User: The target is nitrogen regulatory protein P-II from Lachnospiraceae.

Target sequence: MKKLEIIIKPEKLEDLKALLDSEEVNGLNIVNSMGYGNQKGIIKNYRGAEYAVNLLPKIKVETVVADEVAPKLIDKIVEQINTGHIGDGKIFMYEVEDAIRIRTGEHGVDAL

Starting minibinder: GIYLPVDQFSDEEVVIAYAAAAYDFYEENGRLSKNYFYLLSEKVKREKIKKLVEEKGLDYEEVLKVAEQ

Folding the sequences together gives this model.
């Protein structure tokens, strides 16, 4: 199984949710996040005031999928969420050894 | 990249970052995205958003319009 951590701009959340729903991926964890690090420059004038902004609002969407689903899903996300601009986000993929549904004791893909 | 939960940042940092990003989106697209305000309001109460916007000389009504519409 693969865990996908999908980092996107806030305005892309509805598009991503619609894509994941169409692929029958429904176990989502959604977290408000900030991009922080090698920020460049001062963001100019917003409503007559000048601000130094080095934090970028992002959304992190986490889901666990079967091994055979992950590559196809990643390709679709890259195609549909991509704007070609810096800050479009990232996908991190992790190996997941097992998943267990607490209610039933089901293991693996059946626990998803 | 480093992506940290918003809970690790001060309300001031969060309000400024969300307002700037919402305004950039509006300037670039000619339309508003409601997600910026909804996400901001999940972290920071509306009264504190108003207070911080006023202290920083931001137009609270414009921030709210950009985020809600």

Every structure and effect discussed here comes from computer prediction, not measurement.

The first design combines Y18F and A20K in the binder's first helix, where Y18 rests against target M34 and P57, and A20 against target Y46 and V53. True or false: the pair weakens predicted binding.

Advisor: False, predicted binding is stronger, and this becomes the baseline. F18 keeps the same partners, while K20 touches target I43 and V53. The tyrosine hydroxyl seems dispensable, and lysine offers a longer reach, but neither change can be credited alone.

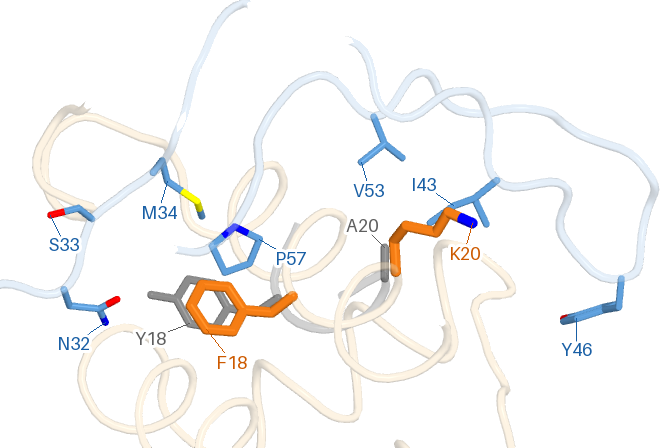
Y18F and A20K near target M34, I43, Y46, V53 and P57, with old side chains gray, new ones orange and target residues blue. Each close-up shows one of several predicted models, with close polar atoms joined by dashes; the text follows the consensus of the predictions, so the two can differ.

User: Binder loop residue F9 lies against target M34 and L55. Is the effect of F9V on predicted affinity positive, negative or null?

Advisor: Strongly negative. No reliable bound arrangement emerges. Valine is probably too short to cover this hydrophobic patch as the ring does.

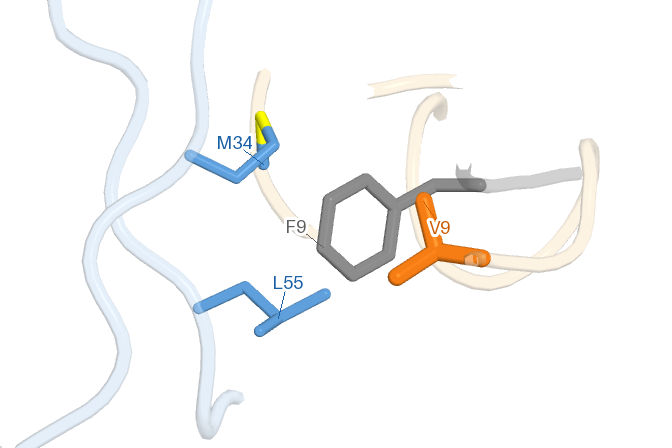
F9V beside target M34 and L55.

User: Binder A21 touches target P57, while K51, in the binder's second helix, has no consistent partner. Do A21G and K51E together compromise binding?

Advisor: Yes, predicted binding falls sharply, and the binder cannot be placed with confidence. Glycine removes a contacting methyl group and may loosen the helix, but the charge reversal could also be responsible.

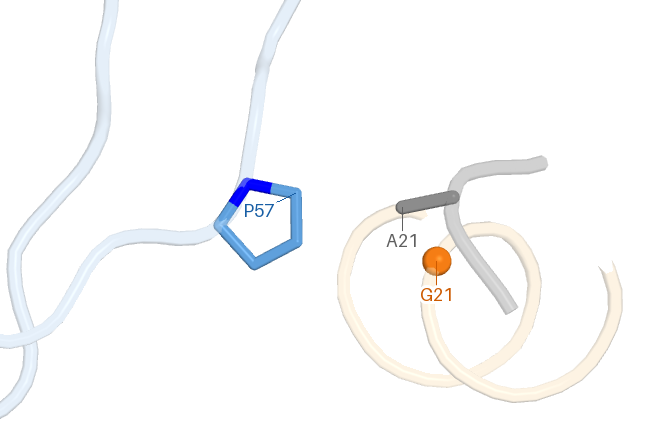
A21G beside target P57.

User: F25, in the binder's first helix, leans on target E11. What does F25Y do?

Advisor: It greatly weakens modelled binding, leaving no dependable structure to inspect. The added hydroxyl may be crowded, or buried without a good partner.

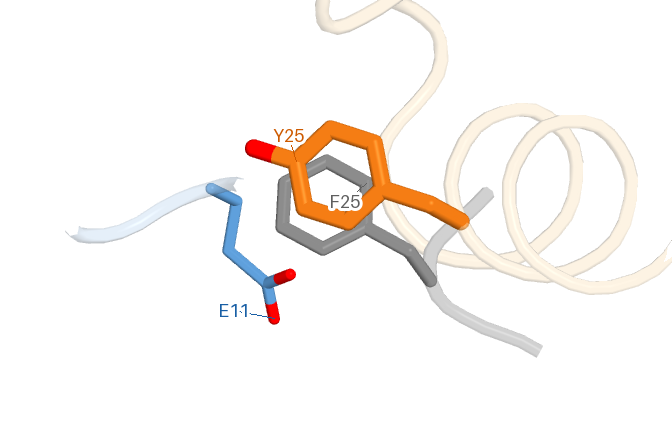
F25Y beside target E11.

User: Binder loop residue S33 only grazes target E11. Would S33D bind better or worse than the baseline?

Advisor: Worse, by prediction. D33 contacts E11, but the binder shifts, losing the backbone hydrogen bond from its V6 to target N32 and the bond from its N35 to the backbone of target P10. Bringing two acidic groups together may encourage that movement.

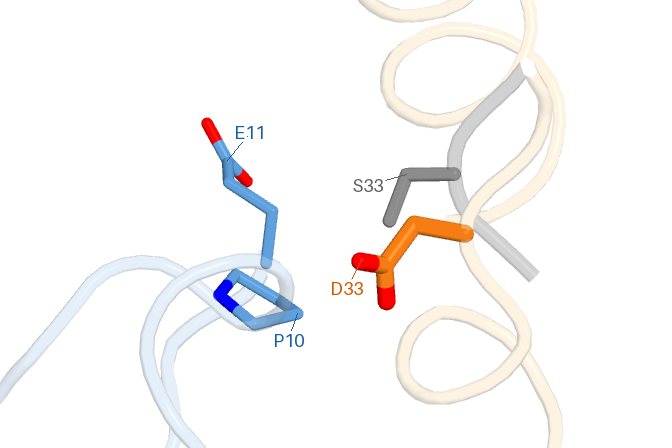
S33D near target P10 and E11.

User: The next design pairs L4W with N35E. Binder L4 shares a backbone hydrogen bond with target M34, and binder N35 hydrogen-bonds to target E14 and the backbone of P10. True or false: this makes a weaker binder.

Advisor: True, it is predicted to be weaker. W4 retains the backbone bond, whereas E35 touches target P10 and E11 without either hydrogen bond. Glutamate lacks asparagine's donor group and adds negative charge beside acidic residues, a plausible cause, though tryptophan may contribute.

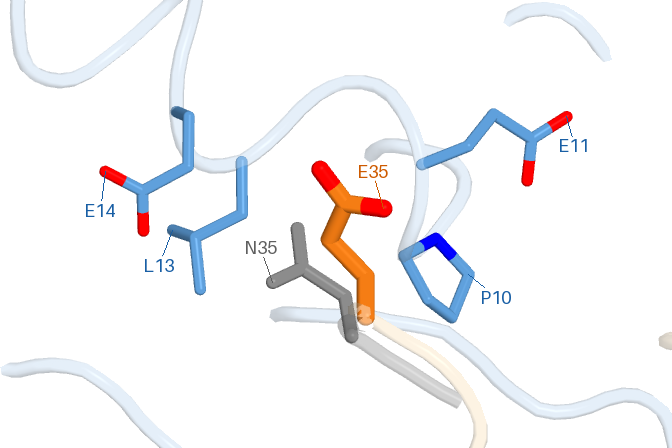
N35E among target P10, E11, L13 and E14.

User: Binder Y3 nestles against target I7, G35, K58 and F92. Is the effect of Y3F positive, negative or null?

Advisor: Essentially null in the prediction, so the baseline keeps Y3. F3 holds the same contacts and adds target K90, suggesting that the ring does most of the work.

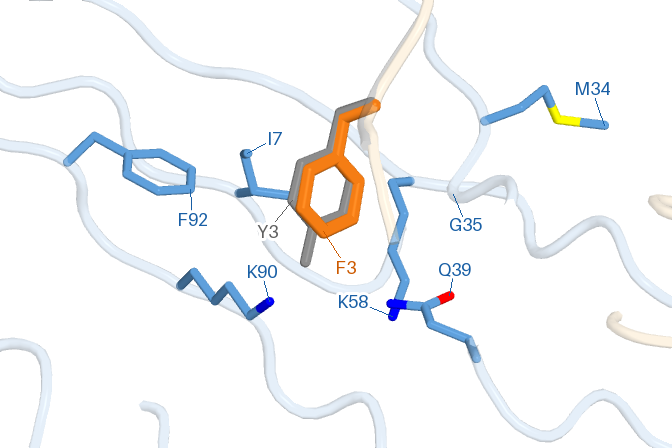
Y3F among target I7, G35, K58, K90 and F92.

User: Back to binder N35, with its bonds to target P10 and E14. Does N35Q compromise binding?

Advisor: Yes, computed binding is weaker. Q35 sits against target P10, E11 and L13 but forms neither hydrogen bond. Since glutamine keeps the amide, its extra length probably puts that group out of position.

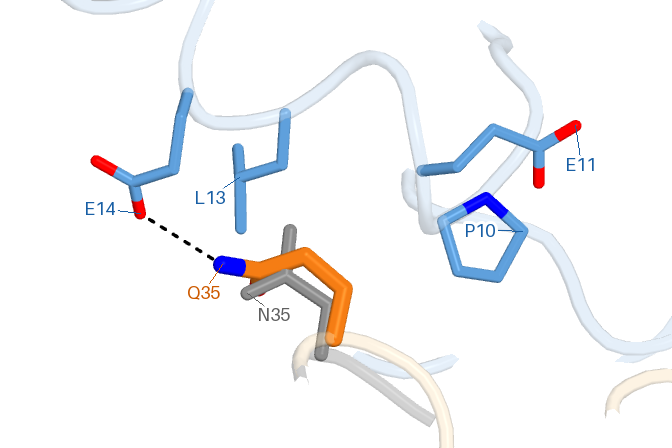
N35Q among target P10, E11, L13 and E14.

User: Binder loop residue L58 touches target I43 in the baseline. What does L58M do?

Advisor: It weakens predicted binding. M58 meets target Y51 instead of I43. Branched leucine may fit this spot better than the more flexible methionine.

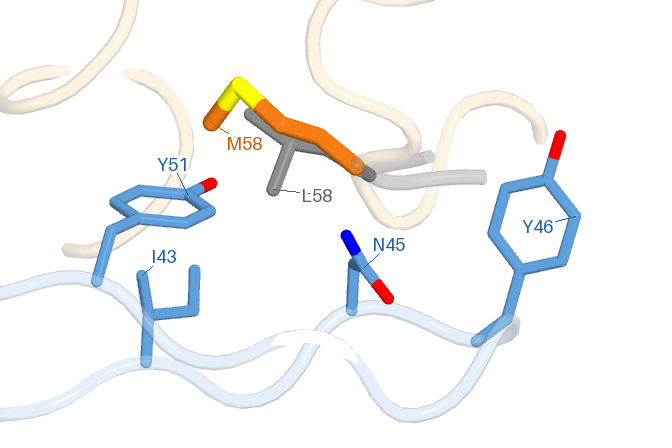
L58M near target I43 and Y51.

User: Would L4P, at the binder loop position whose backbone bonds to target M34, bind better or worse?

Advisor: Better, as modelled, and it joins the baseline. The M34 bond survives, since proline's carbonyl can still accept one. Binder Y3 gains a backbone hydrogen bond to target K60, although binder I2 loses its bond to target Y36 and some helix packing on M34 disappears. Proline may hold this loop in a favorable shape.

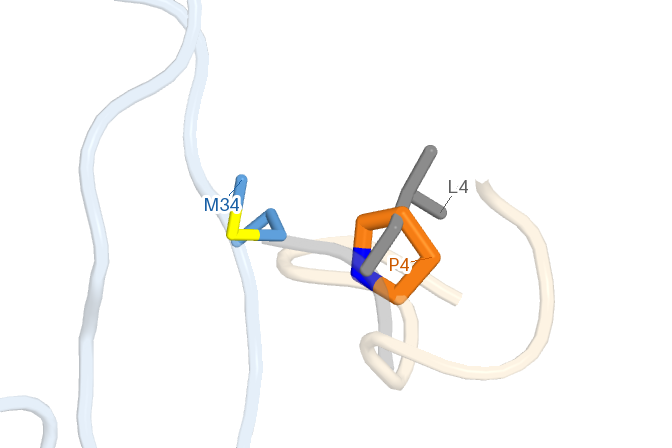
L4P beside target M34.

User: Binder K51 makes no lasting contact with the target. True or false: K51E alone weakens binding.

Advisor: True, and the predicted loss is large. E51 has no steady partner either, yet the binder moves, and its N35 loses the bond to target E14. Local contacts don't explain this, though altered charge balance might. It also cautions against blaming A21G for the earlier paired result.

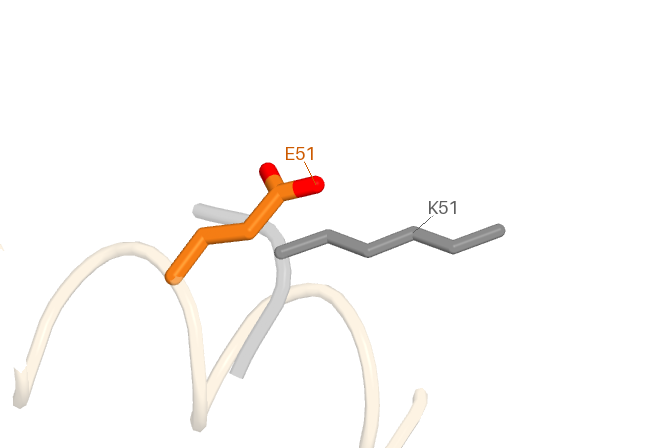
K51E, with the old binder superimposed on the new pose.

User: Binder Y3 now bonds to target K60 as well as touching I7, G35, K58 and F92. Is Y3F positive, negative or null on this baseline?

Advisor: Null again, with predicted affinity about level, so Y3 stays. F3 preserves all those contacts. The K60 bond uses the binder's backbone and so needs no hydroxyl.

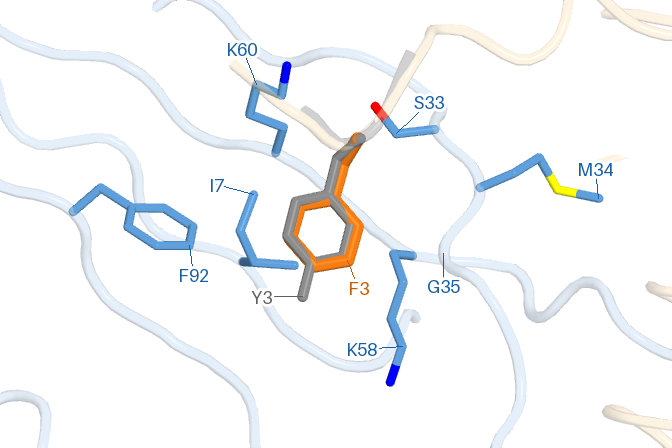
Y3F among target I7, G35, K58, K60 and F92.

User: Binder P4 carries the backbone bond to target M34. Does P4T compromise binding?

Advisor: Yes, it is expected to bind less well. T4 keeps that bond, and the first helix regains contacts with M34, but the bond from binder Y3 to target K60 goes. This supports the idea that proline helps through backbone shape.

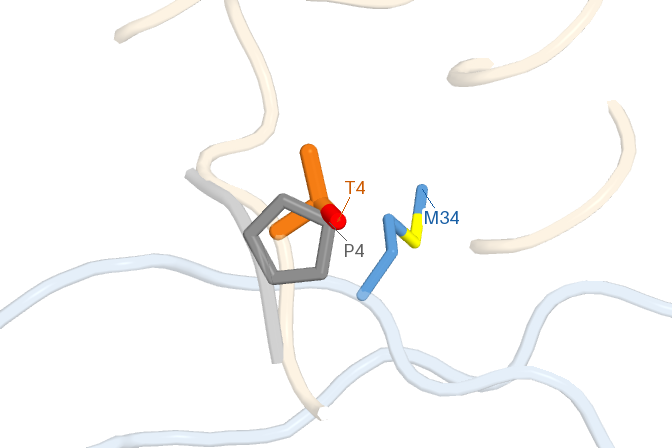
P4T beside target M34.

User: E54, in the binder's second helix, just brushes target Y46 and R47. What does E54R do?

Advisor: Nothing notable; predicted binding holds steady and the baseline stands. A backbone hydrogen bond links R54 to target R47, while one between binder G57 and target Y46 is lost, as is binder P5's contact with target V31. These may cancel out.

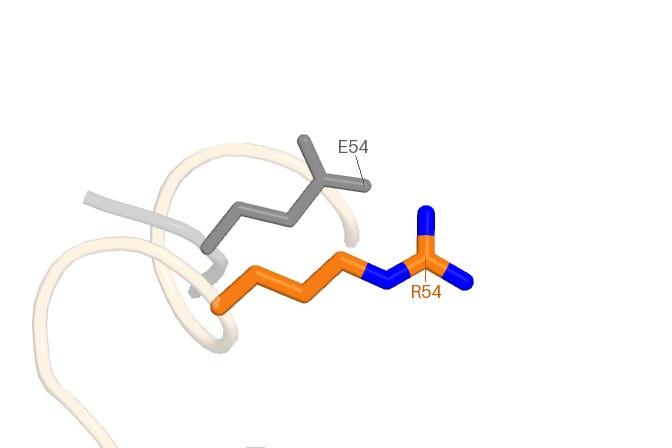
E54R in close-up.

User: Binder F18 currently rests on target P57. Would F18L bind better or worse?

Advisor: Far worse, according to the prediction, with no trustworthy placement of the binder. Both tyrosine and phenylalanine support a complex here, so a broad aromatic ring seems to supply something leucine cannot.

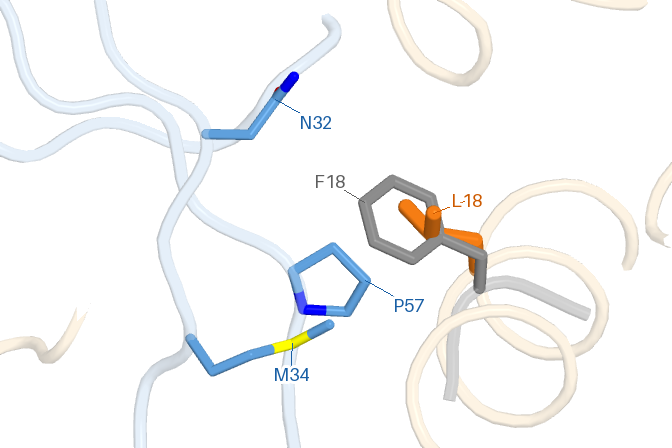
F18L near target N32, M34 and P57.

User: K48, in the binder's second helix, has no regular target contact. True or false: K48I makes a weaker binder.

Advisor: False, modelled binding strengthens, and the change is carried forward. I48 also lacks a steady partner, but the binder repositions. Its V14 and A17 meet target M34 and its F18 meets target N32, while some contacts go, including binder Y36 with target E11. The effect looks indirect, perhaps through the binder's own packing, and the contacts don't establish why.

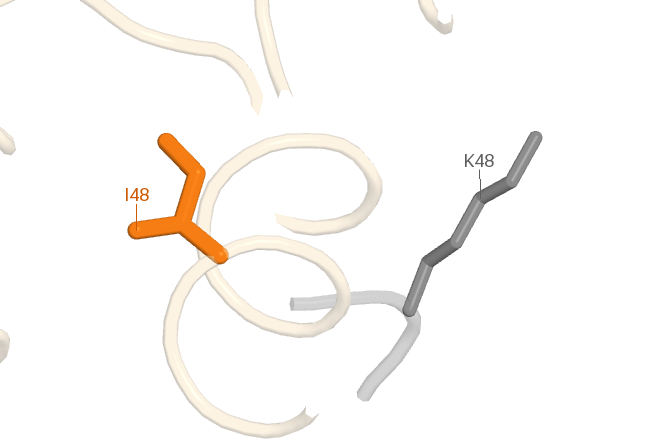
K48I, with the old binder superimposed on the new pose.

User: On this baseline, binder S33 still only skims target E11. Is S33D positive, negative or null here?

Advisor: Positive for predicted affinity, so it is kept. D33 settles against E11, and binder Y36 regains its contact there. Binder N35 again loses its bond to target P10, but this time binder V6 stays bonded to target N32. Charge repulsion alone cannot explain both results. The intervening L4P and K48I probably let the binder accommodate aspartate without slipping.

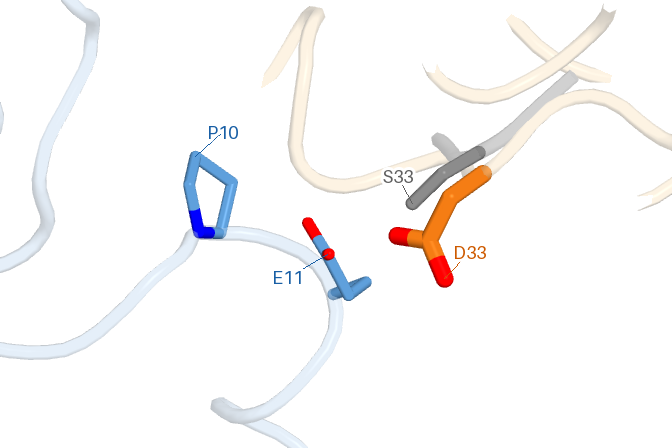
S33D near target P10 and E11.

User: Which design comes out best overall?

Advisor: The one carrying L4P, Y18F, A20K, S33D and K48I. It is predicted to bind far better than the start, with a confidently modelled interface.

Final sequence: GIYPPVDQFSDEEVVIAFAKAAYDFYEENGRLDKNYFYLLSEKVKREIIKKLVEEKGLDYEEVLKVAEQ

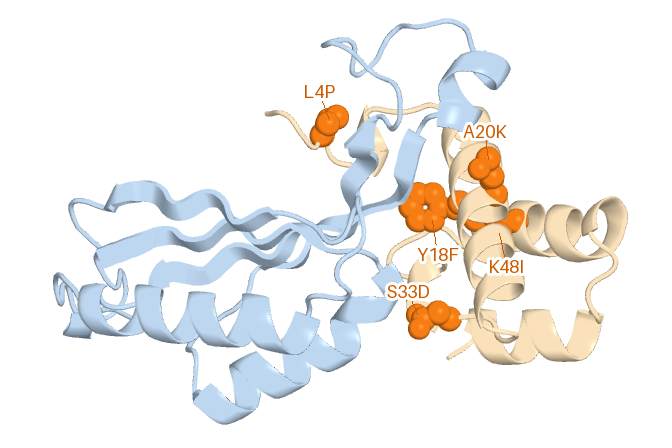
The whole final complex, with the target pale blue, the binder pale orange and side chains that differ from the start as orange spheres.

User: What does this target want from a binder?

Advisor: The predictions favor an N-terminal loop that pairs its backbone with the target strand at N32 and M34, through binder positions 6 and 4. Proline does best of the residues tried at 4, and either tyrosine or phenylalanine at 3 covers target I7 and F92.

They also favor aromatic rings at binder 9 and 18 over the hydrophobic surface of target M34, L55 and P57, with binder V14, A17 and A21 alongside. Near target P10, E11 and E14, they prefer phenylalanine at binder 25 and asparagine at 35, whose short amide bonds to E14. In the final model, binder Y36 also hydrogen-bonds to E11 and binder K34 forms a salt bridge with E14, though neither is varied. Elsewhere on the binder, isoleucine is preferred at 48 and leucine at 58.

The predictions argue against replacing the rings at 9 or 18 with smaller aliphatic groups, adding a hydroxyl at 25, lengthening 35 or reversing the charge at 51. Aspartate at 33 is favored only on the later baseline, so its value depends on the rest of the binder.